Substitutions in a nanobody designed against a polyketide synthase

The target is a polyketide synthase, or possibly one domain of it: MHHALIVARMAPQSAQDIAGVFAASDRGELPHLVGVTQRSLFQFGDVYMHFIEAEQDPGPAIAKVTGHPEFVDISRKLEAYVSPYDPQTWRSPRDAMARCFYHWERD

The starting nanobody, numbered sequentially rather than by an antibody scheme: QWQLVESGGGLVQAGGSLRLSCTASGFEIEFFLVGWYRQTAGNEREWVAFILPYGDTKYADSVKGRFTISRDNAKNTVYLQMNSLKPEDTAVYYCAAQDPFVFKRSWGQGTPVTVSS

Predicted complex (target, then binder):
């Protein structure tokens, strides 16, 4: 299993709106195309955290579906709520990916 | 600062060609969904074409076979080659880039294209 954690800013009162967009999208084709097995969205103040567990590396897999109609739809809906964590240092999608610096699993 | 600048628009006769350019500064255009859109007065922007981070392309039915979207990563630039132009292609053309993880979208200011008969 692969894991990714996307970190960004979110509009302070947008959690239910964001959750609704992903809930609708997760009933469609995108989770199967990307191989997502778990999605969790966390808010801490205005910090947005999006955890993904997937059968394949979610970065390249998501990049391949960015033009899919369902992905275009969620992108249009979410652009009002989510923004880069630090706009002055953000230059590419990978700058929103948290660096995993420790991992432990129970067997 | 995120900026997109379109260029290459102008006046052209029907059947002619134009190449539009969209140059990004402040971000790496290669890793974004980049699209061309067009707009006539009083209407919503109409999607024309997409290019994906891995180079896959998509086109609106109205432009398939006539328009080609491409990217030059070294120049941080996306192009729209418009061939066999028709008067109905007359519009202001905009490029937009959208991030797949934080959904931020940036628009250019547009470049006008007029196709005369």
């Amino acid at each position: 299993m692969h894991h990714a954690l996307i970190v960004a800013r979110m509009a302070p009162q947008s959690a239910q709106d964001i959750a609704g967009v992903f809930a609708a999208s997760d009933r469609g084709e995108l989770p199967h195309l990307v191989g997502v097995t778990q999605r969790s969205l966390f808010q801490f103040g205005d910090v947005y955290m999006h955890f993904i567990e997937a059968e394949q590396d979610p970065g390249p897999a998501i990049a391949k579906v960015t033009g899919h109609p369902e992905f275009v739809d969620i992108s249009r809906k979410l652009e009002a709520y989510v923004s880069p964590y630090d706009p002055q240092t953000w230059r590419s999608p990978r700058d929103a990916m948290a660096r995993c610096f420790y991992h432990w699993e129970r067997d | 600062q995120w900026q997109l600048v379109e260029s290459g628009g102008g006046l052209v006769q029907a059947g002619g060609s134009l190449r539009l350019s969209c140059t990004a500064s402040g971000f790496e255009i290669e890793f974004f969904l980049v699209g061309w859109y067009r707009q006539t007065a009083g209407n919503e922007r109409e999607w024309v074409a997409f290019i994906l981070p891995y180079g896959d392309t998509k086109y609106a039915d109205s432009v398939k076979g006539r328009f080609t979207i491409s990217r030059d990563n070294a120049k941080n630039t996306v192009y729209l080659q418009m061939n066999s132009l028709k008067p109905e292609d007359t519009a202001v053309y905009y490029c937009a880039a959208q991030d797949p993880f934080v959904f931020k979208r940036s628009w250019g200011q547009g470049t006008p294209v007029t196709v005369s008969s």

All structures and binding changes here are computed predictions, and none has been checked by measurement.

The first mutant combines G26→K and F31→R in the binder's CDR1. G26 only grazes target W90 and R91, while F31 rests against target S92 and P93. Predicted binding is weaker, so the starting design remains the parent sequence. K26 stays peripheral, and R31 keeps P93 but loses S92 and sits near the target's positive R94. Charge repulsion is a plausible cause, though the two substitutions are not tested separately.

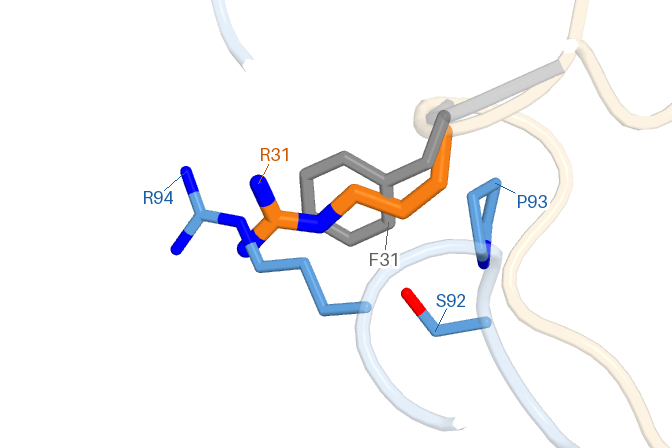
F31→R beside target S92, P93 and R94, with the old side chain in gray, the new one in orange and target residues in blue. These views use one predicted model apiece and draw its polar contacts as dashes; the text counts only contacts that most of the models share.

G26→Y changes only the glycine at the fringe of target W90 and R91. Predicted affinity is about the same, and the parent sequence keeps glycine. The tyrosine hardly reaches those residues either, which suggests that it has little to work with here.

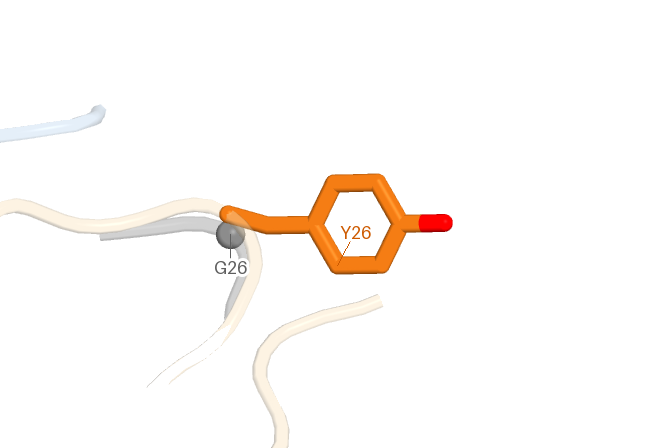
G26→Y, with no target residue near enough to be drawn.

In CDR3, F101→Y adds a hydroxyl to a ring nestled among target I6, I62, P93 and M97. This mutant is predicted to bind more tightly and becomes the parent sequence. Tyrosine touches the same nonpolar residues, so the contacts do not explain the gain.

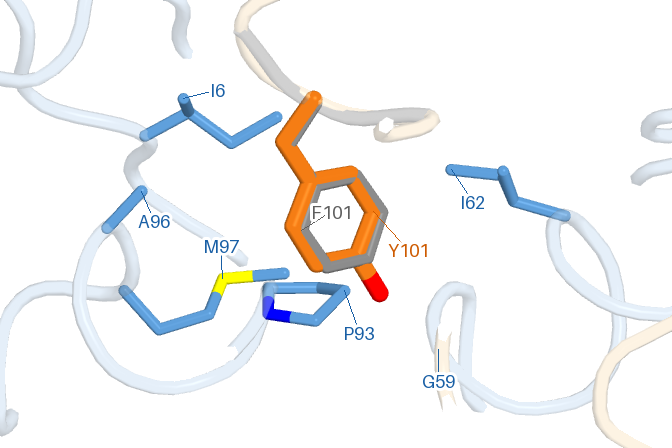
F101→Y among target I6, I62, P93 and M97.

F103→S replaces a CDR3 ring that lies against target F22, S75, L78, E79 and V82. The mutant is far less likely to bind, by the model, and is dropped. No reliable bound arrangement emerges. A small polar serine probably cannot cover this largely hydrophobic patch.

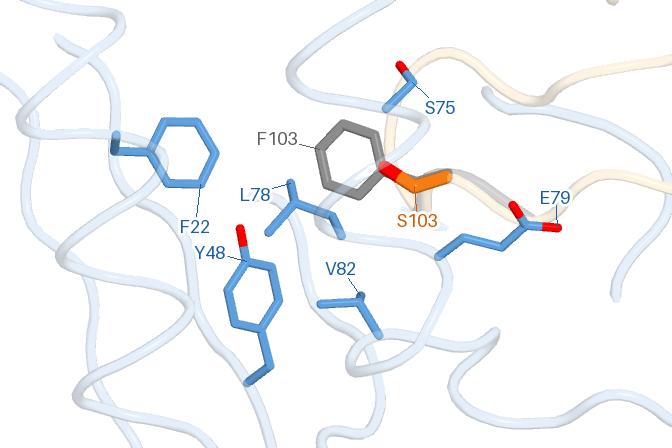
F103→S with target F22, S75, L78, E79 and V82.

In CDR2, Y54→E puts an acid in place of a ring that leans on target P60 and A63. Predicted affinity is lower, so Y54 stays. The glutamate leaves both residues and touches target K64, without a salt bridge. Elsewhere, binder Q98 loses its hydrogen bond to target S75, and binder R105 its packing against target E79. A broad ring likely suits the nonpolar proline and alanine better than a charge does.

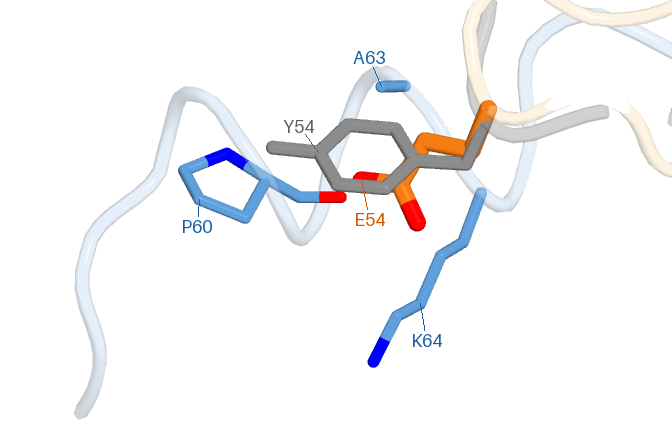
Y54→E near target P60, A63 and K64.

Q98→R and Y101→L come together in CDR3. Q98 touches target S75 and hydrogen-bonds to its backbone and to E79, while Y101 occupies the pocket of target I6, I62, P93 and M97. The mutant ranks about level with the parent sequence, which is retained. R98 keeps the S75 interactions and forms a salt bridge with E79, and L101 reaches the same pocket residues. Binder D99 gains a hydrogen bond to target W90, while binder L33 and V102 lose some contact. Leucine seems an acceptable filler, although the substitutions could be offsetting each other.

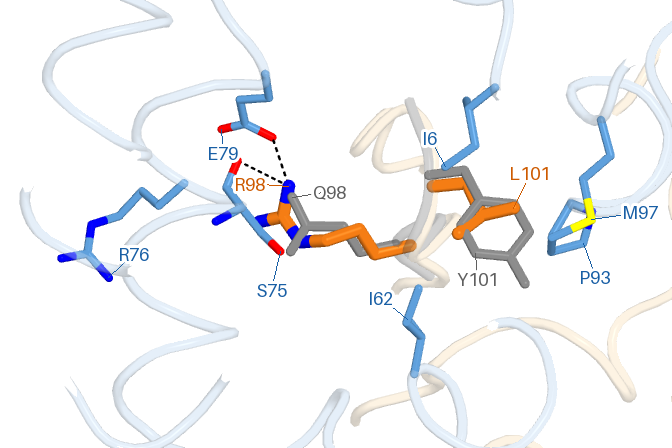
Q98→R and Y101→L with target I6, I62, S75, E79, P93 and M97.

P100→Y enlarges a CDR3 residue that meets target T66, F71 and P93. Predicted binding is essentially unchanged, and proline stays. The tyrosine keeps those neighbors and adds target I62 and A63, but binder Q98 loses its hydrogen bond to S75. Extra contact may be balanced by disturbance along the loop.

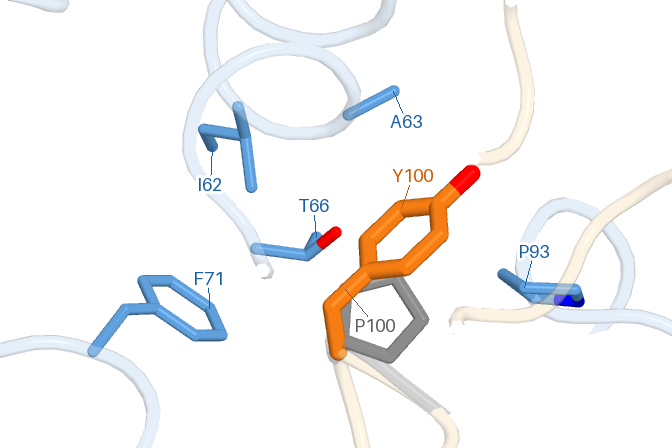
P100→Y among target I62, A63, T66, F71 and P93.

Back in CDR1, L33→F alters a side chain seated against target T66 and G67. The mutant is predicted to bind much more weakly and is set aside. Phenylalanine touches the same residues, but binder F50 loses target V72, binder V102 loses target S83, and the Q98 hydrogen bond to S75 disappears. The larger ring may prop the surfaces apart where leucine fits closely.

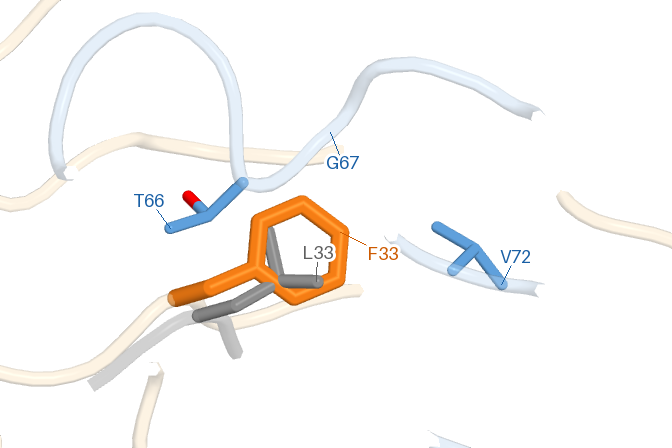
L33→F beside target T66, G67 and V72.

Q98→T shortens the binder side chain that hydrogen-bonds to target S75 and E79. Predicted affinity holds about steady, and the parent sequence is unchanged. Threonine only brushes S75, makes neither bond, and binder F103 loses touch with E79. Those hydrogen bonds therefore appear to contribute little, and losing the S75 bond is unlikely to explain the drops in other mutants.

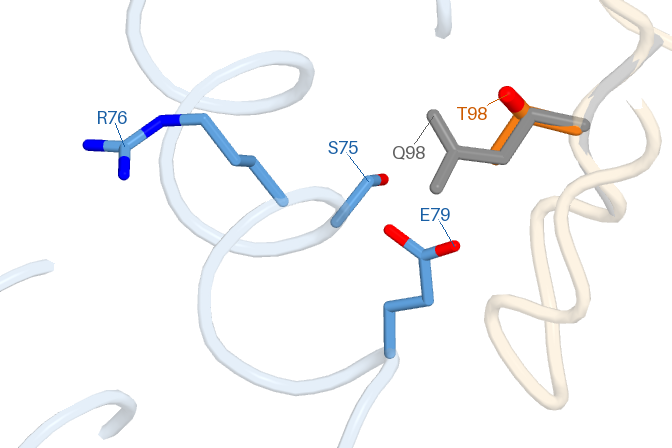
Q98→T near target S75, R76 and E79.

Another mutant pairs Q98→R with P100→A, changing the glutamine bonded to target S75 and E79 and the proline against target T66, F71 and P93. It ranks lower and is not kept. Alanine reaches only F71, and R98 now touches S75 with no hydrogen bond or salt bridge. Binder L33, V102 and R105 also shed contacts. Lost packing at position 100 is a reasonable suspect, but alanine is never tested alone.

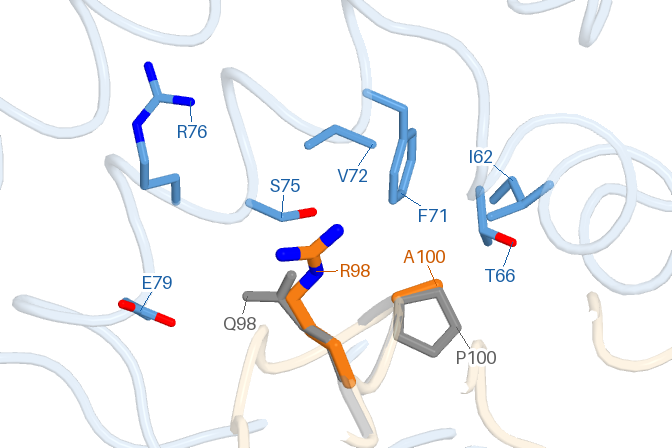
Q98→R and P100→A with target T66, F71, S75 and E79.

Y101→N puts a small amide where the binder's ring contacts target I6, I62, P93 and M97. Binding is predicted to be weaker, so tyrosine remains. Asparagine keeps I6 and hydrogen-bonds to the P93 backbone, but gives up I62 and M97. Since phenylalanine, tyrosine and leucine all span this pocket, a new polar bond apparently does not repay the missing nonpolar bulk.

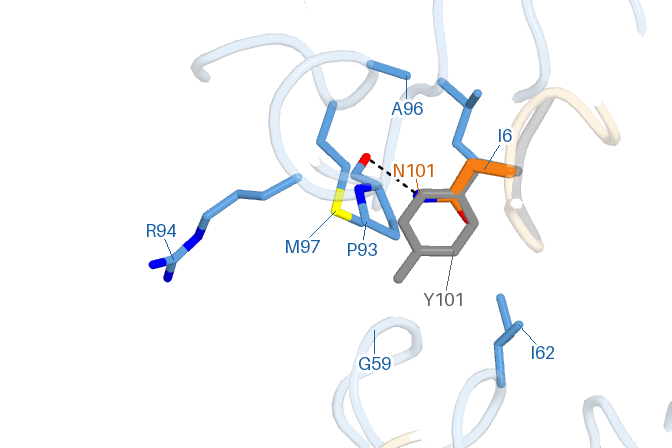
Y101→N among target I6, I62, P93 and M97.

F50→I in CDR2 is combined with D99→W in CDR3. F50 lies against target G67 and V72, and D99 against target W90 and P93. Predicted affinity is far lower, and neither substitution is carried forward. I50 has no stable target contact, W99 keeps only W90, and binder L33 and L52 lose target G67 and K64, respectively. A gap at position 50, crowding at 99, or both could be responsible.

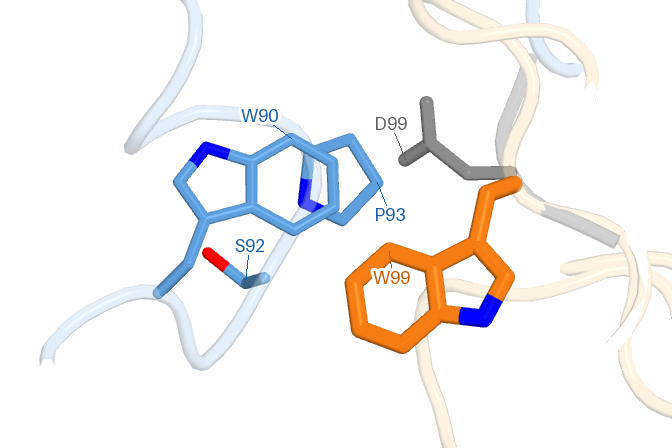
D99→W beside target W90, S92 and P93.

F32→W and F103→L change two binder rings, the first touching target W90, S92 and P93, the second target F22, S75, L78, E79 and V82. By the model, this mutant is much less likely to bind, and the parent sequence stands. It cannot be placed on the target with confidence. Together with the serine result, this suggests a need for the ring at 103, although tryptophan at 32 may also be too bulky.

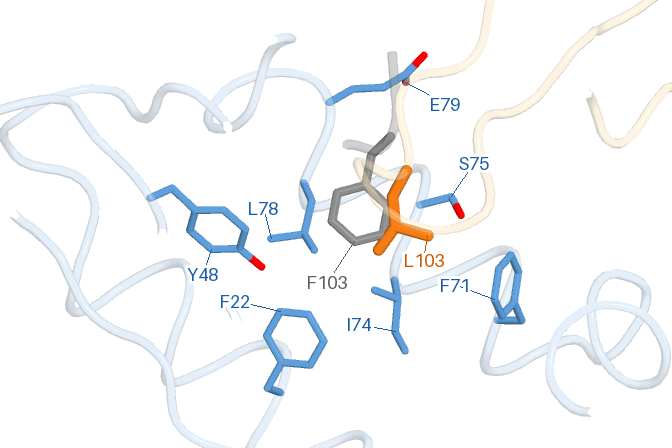
F103→L with target F22, S75, L78 and E79.

K58→Q removes a charge from a CDR2 residue that only skims target G67 and P69. Predicted binding is stronger, and Q58 joins Y101 in the parent sequence. Glutamine settles against G67 and hydrogen-bonds to its backbone. A neutral amide plausibly suits this loop, where glycine leaves the main chain accessible.

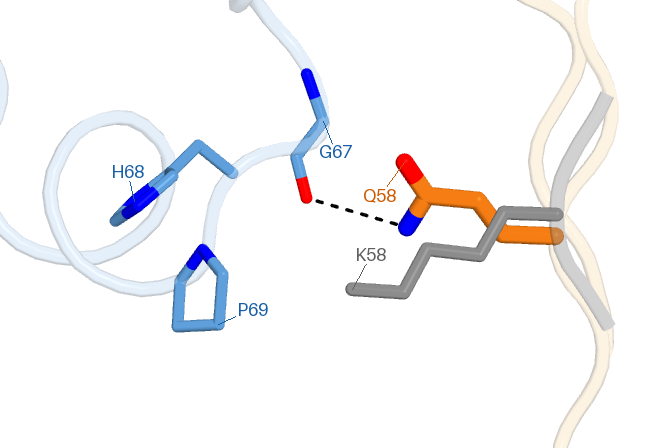
K58→Q near target G67, H68 and P69.

In CDR1, E28→I is paired with F32→Q. E28 shares a backbone-to-backbone hydrogen bond with target R91, and F32 contacts target W90, S92 and P93. The mutant ranks higher and becomes the parent sequence. I28 preserves the backbone bond and adds contact with S92, while Q32 has only a glancing touch on W90 and P93. Binder Q58 loses its hydrogen bond but stays against G67, and binder V102 loses target S83. The new packing may help, and the ring at 32 seems dispensable here, but neither substitution can be credited alone.

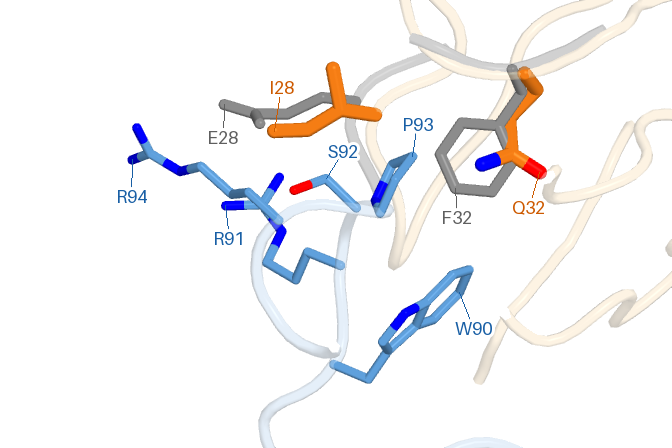
E28→I and F32→Q along target W90, R91, S92 and P93.

Q98→H and V102→F both fall in CDR3, where Q98 bonds to target S75 and E79 and V102 tucks between target A8, P84 and W90. This mutant ranks far lower and is discarded. The model finds no dependable complex from which to read contacts. Since threonine is tolerated at 98, overfilling of the valine's pocket seems the likelier cause, though histidine cannot be ruled out.

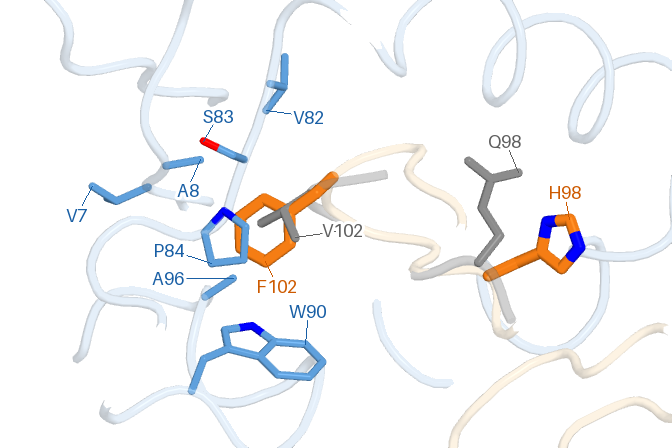
V102→F and Q98→H with target A8, V82, P84 and W90.

The best design overall carries E28→I, F32→Q, K58→Q and F101→Y. It ranks far higher than the starting nanobody, and its interface is predicted with confidence.

Its sequence is: QWQLVESGGGLVQAGGSLRLSCTASGFIIEFQLVGWYRQTAGNEREWVAFILPYGDTQYADSVKGRFTISRDNAKNTVYLQMNSLKPEDTAVYYCAAQDPYVFKRSWGQGTPVTVSS

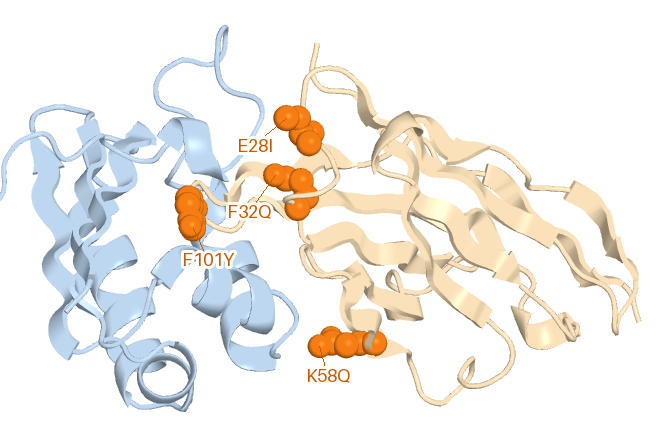
The whole final complex, with the target in pale blue, the binder in pale orange and the side chains that differ from the start as orange spheres.

For this target, the predictions favor a binder whose CDR3 supplies well-sized, largely nonpolar side chains. That means tyrosine at 101 for the target's I6, I62, P93 and M97 pocket, phenylalanine at 103 against target L78 and V82, and probably a compact valine at 102 beside target A8 and W90. Proline or tyrosine serves at 100. Binder R105 keeps a salt bridge with target E79 but is untested, while position 98 can do without its hydrogen bonds.

Around that core, the predictions favor leucine at 33, tyrosine at 54 and glutamine at 58 along the target's P60 to G67 stretch, and the I28 and Q32 pair beside its W90 to P93 loop. They disfavor small polar residues at 101 or 103, an acid at 54 and a ring at 33. Less certainly, because the evidence comes from paired substitutions, they also argue against a positive charge at 31 near target R94, extra bulk at 99 or 102, and smaller side chains at 50 or 100.